Substitutions in a minibinder against the putative metal-dependent hydrolase BC_2708

Sequence of the target, BC_2708: MNDLRYPIGQFTYKRPITEEMIDTWIQEIEDLPNELTKAIKDLDQKQLDTPYRVGGWTVRQVVHHVVDSHMNSYIRFKLALTEKNPTIKPYKEEKWAELPDSKLPVDVSLVMLDSLHKRWVNLLYSLEIEDLEKTFNHPETGETKLAVAIGLYAWHGRHHTAHITSLRKRLNW

Sequence of the starting minibinder: LFEPGDSPEEKLEKILQALEDAAEDYQVAMEVLLLASFASRRDEAERDRSMREISAIVAALEAQIDVVERALGYR

The two are predicted to dock like this:
Amino acid sequence: MNDLRYPIGQFTYKRPITEEMIDTWIQEIEDLPNELTKAIKDLDQKQLDTPYRVGGWTVRQVVHHVVDSHMNSYIRFKLALTEKNPTIKPYKEEKWAELPDSKLPVDVSLVMLDSLHKRWVNLLYSLEIEDLEKTFNHPETGETKLAVAIGLYAWHGRHHTAHITSLRKRLNW
Amino acid sequence: LFEPGDSPEEKLEKILQALEDAAEDYQVAMEVLLLASFASRRDEAERDRSMREISAIVAALEAQIDVVERALGYR
């Protein structure tokens, strides 16, 4: 069954989380800005303003959302590394995607994402094993280990990239 | 999961680990639902319903974890 909302499925992983899994996930996070840039290459304004599915975000909104999400995630990592199990503030991504800055050219967010991920990946490669056991508390889902969060955000970037590449494939773009 | 020669205590430890892993998997599933792209009120309502269902499953797993921990003498 091809679920347009989950083109690469939901995030899952086998236990225990190994060093090889962490390295793979960090590499996926490192690759994401380039992979997202490639996914939207040569799309015109009408294509960028096409929803990736009926009732879904436009490609433009998806690009800006990835930056919004990964800014929040980067901050959550720094909070978890400097505080003991801090409670993070969730945000209303649907409402953020309707704000005027989500109508900007996608290049604004692609440049921002590249810089954000350079800092984020530098931080991630610096983590010791005990750092991977540190946590943050999400008010709705509970405690999340940083090891798991690395995997979640590696998937999240690939998830949204797949929304765009799946749309291009279906529409023969 | 169980191997030849496992004592009753070893079997309970394996059950406990499996329950803890399952609870964590459902917590991760809730996080995935929050991270997924939801651009409509209909999708938001579907997410909220799914999260309530998953929360009930987690609560049930946590209750079983308590039972097994008591059987092992941890609580």

All structures and outcomes described here were predicted by computation, and none was measured in an experiment.

1. The first variant, A36M, was predicted to reduce binding relative to the starting design, which served as the baseline. Binder A36, at the end of helix 1, rested against target Y6, and with methionine there the binder could no longer be placed reliably on the target. The spot probably had room for a methyl group but not for a long side chain.

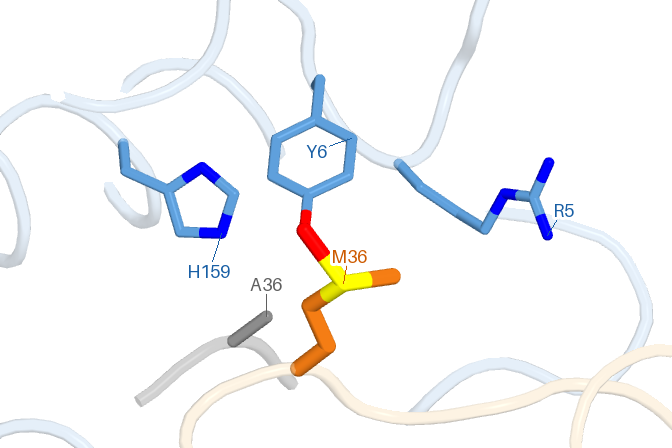
Binder A36M is shown with the old side chain in gray, the new one in orange, and target R5, Y6 and H159 in blue. Throughout, dashed lines are the polar contacts of just the one model drawn; the text follows the consensus of the predictions, so the two can differ.

2. For R41E, the computed verdict was a loss. Binder R41, in helix 2, had no consistent partner on the target, yet the glutamate variant gave no well-defined complex. Direct contacts did not explain this, although reversing a charge could have disturbed the binder's own fold or its longer-range electrostatics.

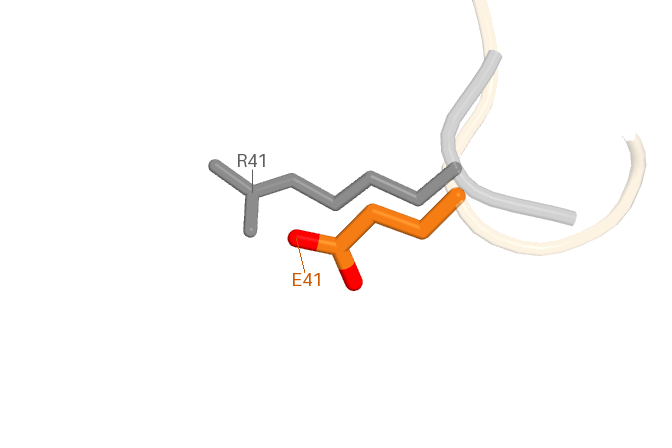
Binder R41E is overlaid on the baseline pose, with no target residue near enough to draw.

3. After A39S, the modelled interface was plausibly about as stable as before. Binder A39, in the loop between the helices, lay against target W57. Serine kept that contact and added a hydrogen bond to the backbone of target G55, while binder E31 gained one to target T144. The new bonds may only have repaid the cost of taking polar groups out of water, and the baseline kept its alanine.

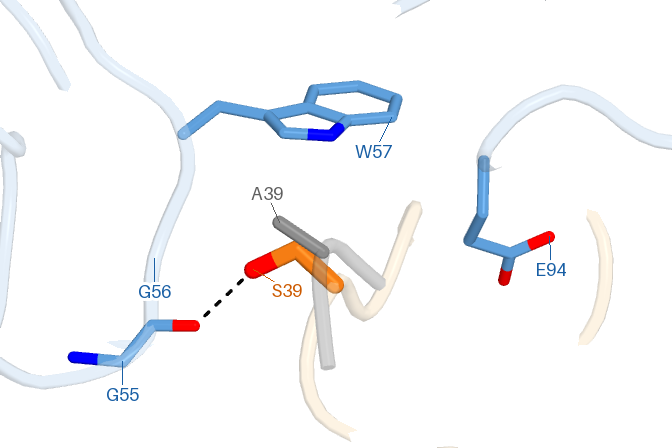
Binder A39S is shown with target G55, G56, W57 and E94.

4. The prediction for F38Y was weaker binding. Binder F38, also in the loop, only grazed target W57 and E94, but adding a hydroxyl to its ring left the binding mode uncertain. Such light contacts offered little explanation; perhaps the hydroxyl lacked either room or a partner.

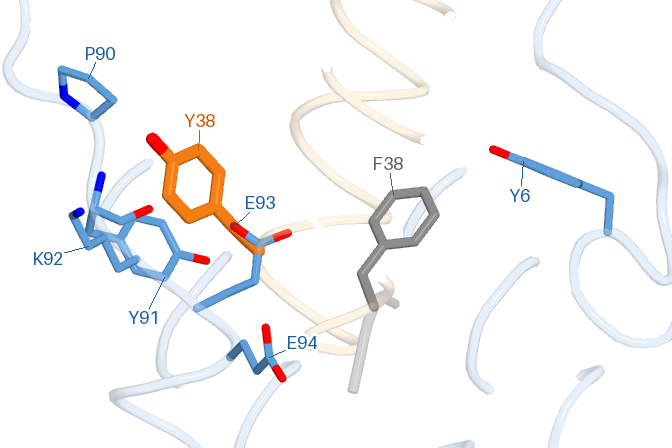
Binder F38Y is superimposed on the baseline pose, near target Y6 and P90 through E94.

5. D21N came out as a predicted loss. In helix 1, binder D21 lay against target R15 and held it through a salt bridge and a hydrogen bond involving the backbone. Asparagine has nearly the same shape but no charge, and it gave no dependable placement, suggesting that the charge was what mattered.

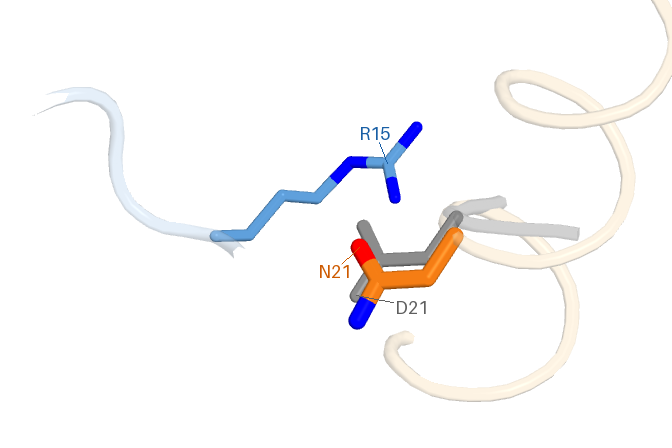
Binder D21N is overlaid on the baseline pose beside target R15.

6. With R47G, the predicted interface was plausibly less stable. Binder R47 reached from helix 2 to form a salt bridge with target E93, whereas the glycine variant had no clear position on the target. Glycine removes the charged group and also tends to loosen a helix, and either effect could have been responsible.

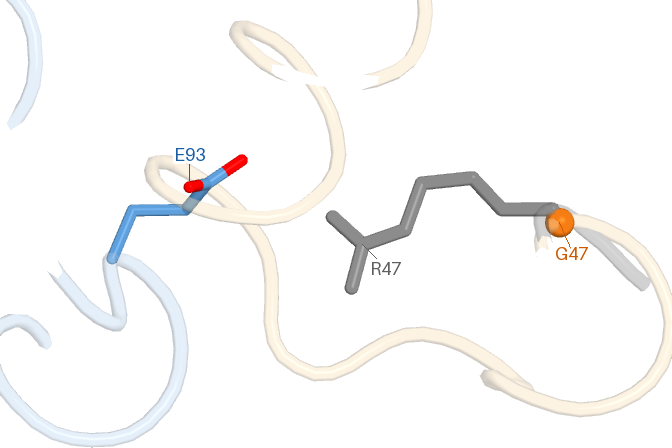
Binder R47G is superimposed on the baseline pose beside target E93.

7. E24G was expected to reduce binding. Binder E24, a helical turn along from D21, made a hydrogen bond to target Y13 and a salt bridge to target R15. Glycine could supply neither, and the complex became poorly defined. Added flexibility in helix 1 may have compounded the loss.

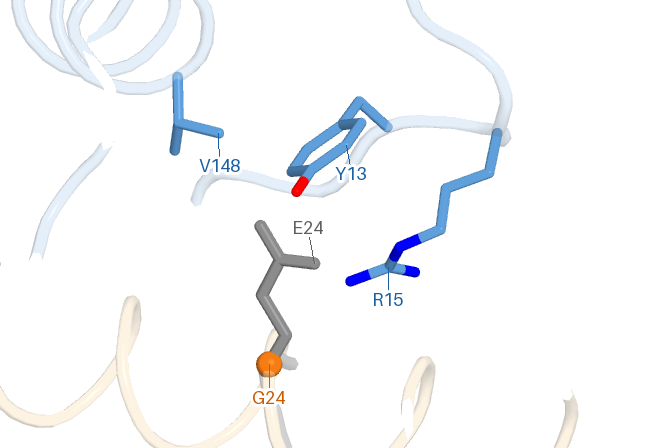
Binder E24G is overlaid on the baseline pose with target Y13, R15 and V148.

8. The computed verdict on S37V was a loss. Binder S37, at the start of the loop, made only glancing contact with target W57, and valine yielded no convincing complex. A side chain branched so close to the backbone may have crowded the site or strained the turn out of helix 1.

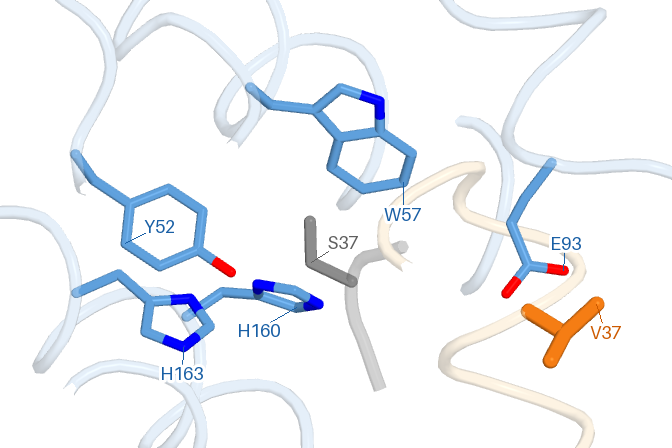
Binder S37V is set on the baseline pose among target Y52, W57, E93, H160 and H163.

9. The modelled interface after S40R was plausibly less stable. Binder S40, at the other end of the loop, just brushed target G55, and with arginine the binder's placement became unreliable. A large side chain was probably hard to accommodate where the two loops met. The starting design remained the baseline.

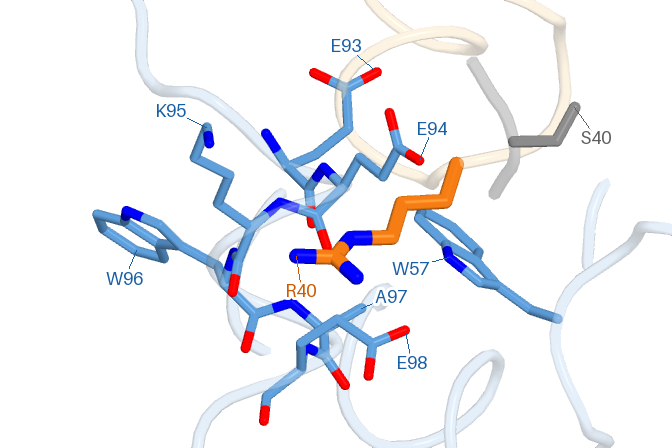
Binder S40R is overlaid on the baseline pose near target W57 and E93 through E98.

10. S37G was predicted to enhance binding greatly, and it became the baseline. Where serine had grazed only target W57, binder G37 lightly touched target Y52, R53, W57 and H160. Neighbouring binder A36 gained a backbone hydrogen bond to target H159, and binder E31 moved its hydrogen bond from target T141 to T144, against which it also packed. Removing the side chain likely let the loop settle closer or adopt a turn that glycine makes easily, either of which would fit the result with valine.

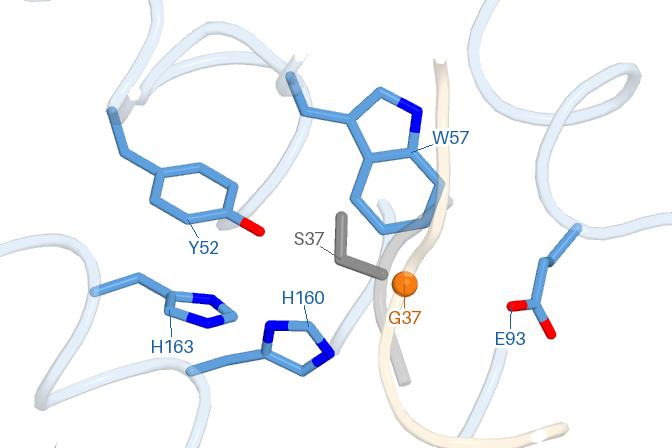
Binder S37G is shown among target Y52, W57, E93, H160 and H163.

11. Against the new baseline, G37Y was a large predicted loss. The light contacts of binder G37 with target Y52, R53, W57 and H160 gave way to an unresolved binding mode. Aromatic neighbours might seem to invite another ring, but with glycine ahead of serine and serine ahead of valine, the simplest reading was a lack of space.

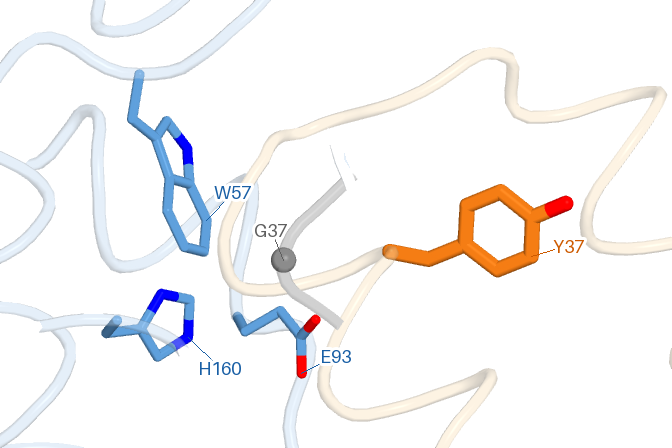
Binder G37Y is superimposed on the baseline pose with target W57, E93 and H160.

12. After V32E, the computed interface was plausibly far less stable. Binder V32, in helix 1, nestled against target Q10, F11 and W155, and the glutamate variant could not be positioned with any certainty. Burying a carboxylate against that largely aromatic patch probably cost hydration that nothing repaid.

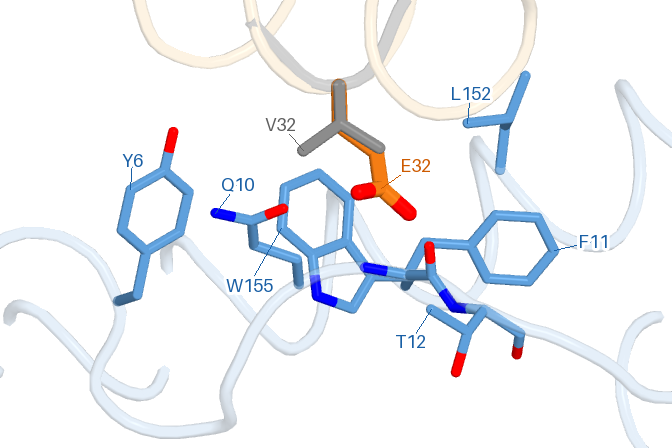
Binder V32E is overlaid on the baseline pose among target residues including Q10, F11, L152 and W155.

13. The prediction for L34F was reduced binding. Binder L34, in helix 1, leaned on target H138; phenylalanine kept that contact and also reached target E140 and T141. Binder M51 met target E140, and binder E31 regained its hydrogen bond to target T141. However, packing was lost between binder E31 and target T144, and between binder S40 and target G55. The ring may have shifted the binder, gaining local contacts at the expense of the overall fit.

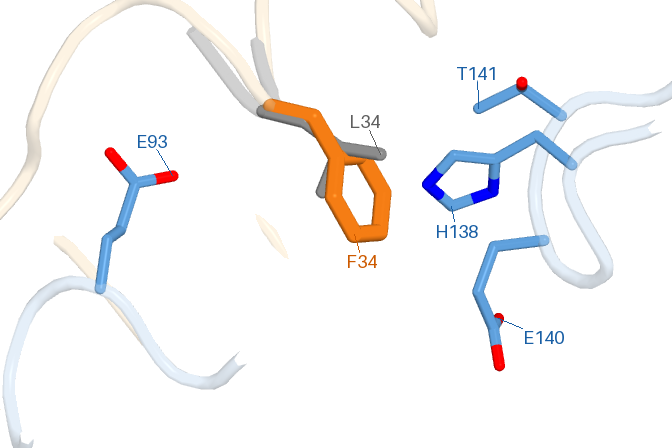
Binder L34F is shown with target E93, H138, E140 and T141.

14. For S40L, the computed verdict was a heavy loss. In this baseline, binder S40 sat against target G55, with a hydrogen bond joining their backbones. Leucine left no trustworthy arrangement of the complex. Since charged arginine and nonpolar leucine had both fared poorly here, bulk was the likely common cause, though both also removed the serine hydroxyl.

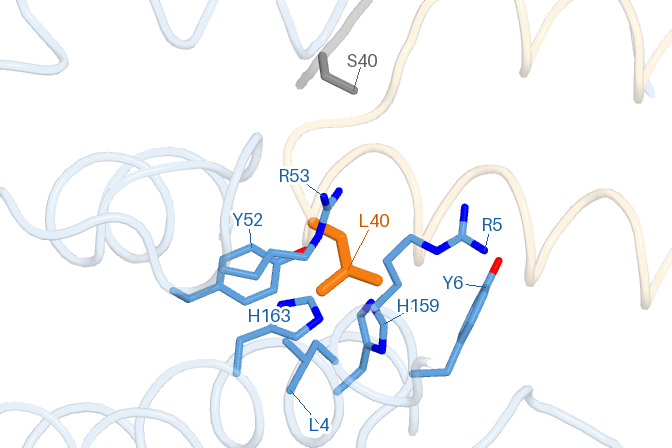
Binder S40L is set on the baseline pose near target residues including R5, Y6, Y52 and R53.

15. With D25E, the modelled interface was plausibly much less stable. Binder D25, in helix 1, formed a salt bridge with target R15. Glutamate preserved it and added packing against the same arginine, while the distant binder S40 lost its packing with target G55. These changes did not readily account for so large a drop, though the extra methylene may have nudged the helix and unseated the loop.

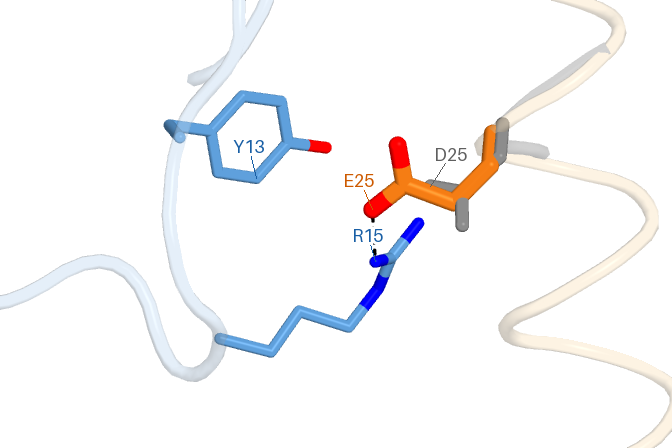
Binder D25E is shown beside target Y13 and R15.

16. E44L was predicted to strengthen binding greatly, and it joined S37G in the baseline. Binder E44, in helix 2, had pressed against target E94, putting two negative charges together. Leucine kept the packing without the charge, although binder A39 lost a contact with target G56. Relief of the repulsion was the likeliest explanation, perhaps helped by how well leucine suits a helix.

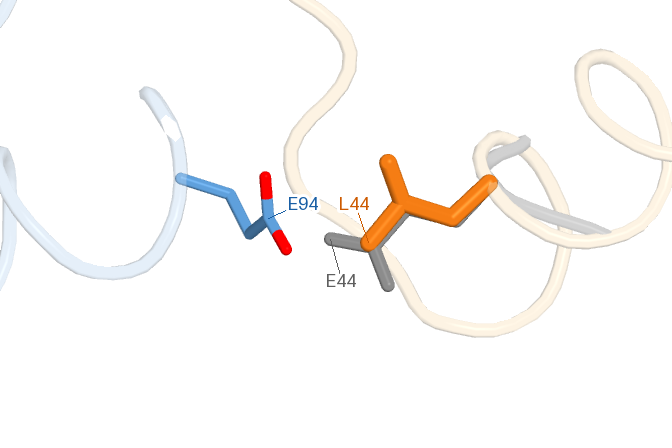
Binder E44L is shown beside target E94.

17. F38R came out as a large predicted loss. In the baseline, the ring of binder F38 lay against target R5 and Y6. Arginine gave up that packing and put a positive charge near target R5, and binder S40 no longer packed against target G55. Repulsion and the missing ring probably both contributed. Together with the tyrosine result, this suggested a preference for a wholly nonpolar side chain.

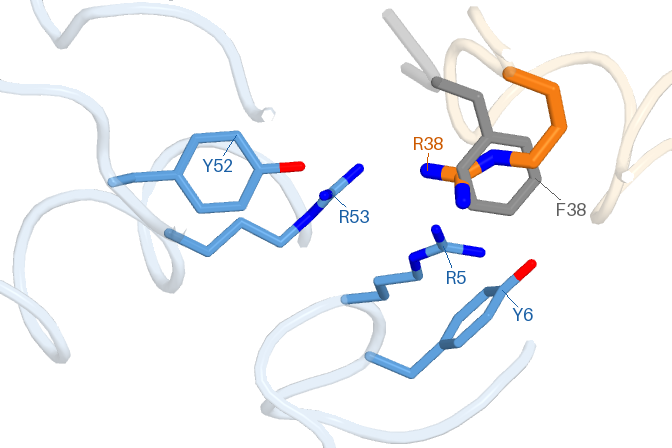
Binder F38R is shown with target R5, Y6, Y52 and R53.

The best design overall was S37G/E44L, which had a confidently modelled interface and was predicted to bind far better than the starting design.

Its sequence: LFEPGDSPEEKLEKILQALEDAAEDYQVAMEVLLLAGFASRRDLAERDRSMREISAIVAALEAQIDVVERALGYR

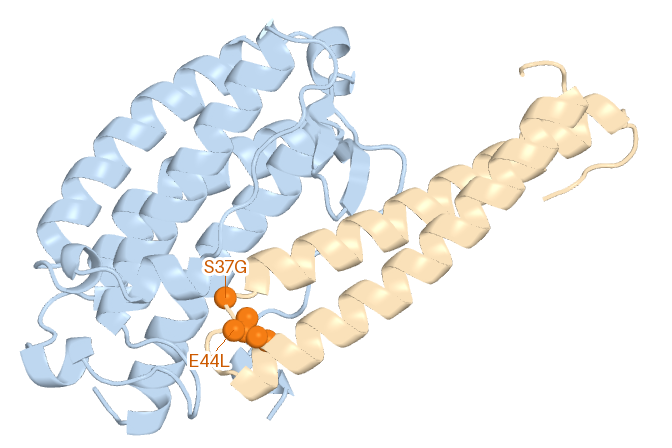
The whole S37G/E44L complex is shown with the target in pale blue, the binder in pale orange and the substituted positions as orange spheres.

Against this target, the predictions favored a first helix with an acidic cluster followed by a mostly hydrophobic face. Binder D21, E24 and D25 gathered around target R15, and even a neutral amide at 21 or a longer acid at 25 was disfavored. Binder V32 suited the patch of target Q10, F11 and W155, where glutamate did not, while leucine at binder position 34 and alanine at 36 were preferred to larger replacements. Binder V28 on target F11, binder M30 and E31 on target T141, and binder L35 on target L152, Y153 and H156 completed that face, though none of these was varied.

In the binder's loop, the predictions favored glycine at 37, phenylalanine at 38, alanine or serine at 39, and a small serine at 40. In helix 2 they favored keeping R41 and matching the target's charges, with binder D43 and E46 near target R5, binder R47 opposite target E93, and an uncharged leucine at 44 against target E94. The things to avoid were added bulk in the loop, charge on the aromatic patch, glycine in place of helical salt bridges, and like charges facing each other. Extra contacts alone did not improve predicted binding; the gains came from removing a side chain and a charge that appeared to be in the way.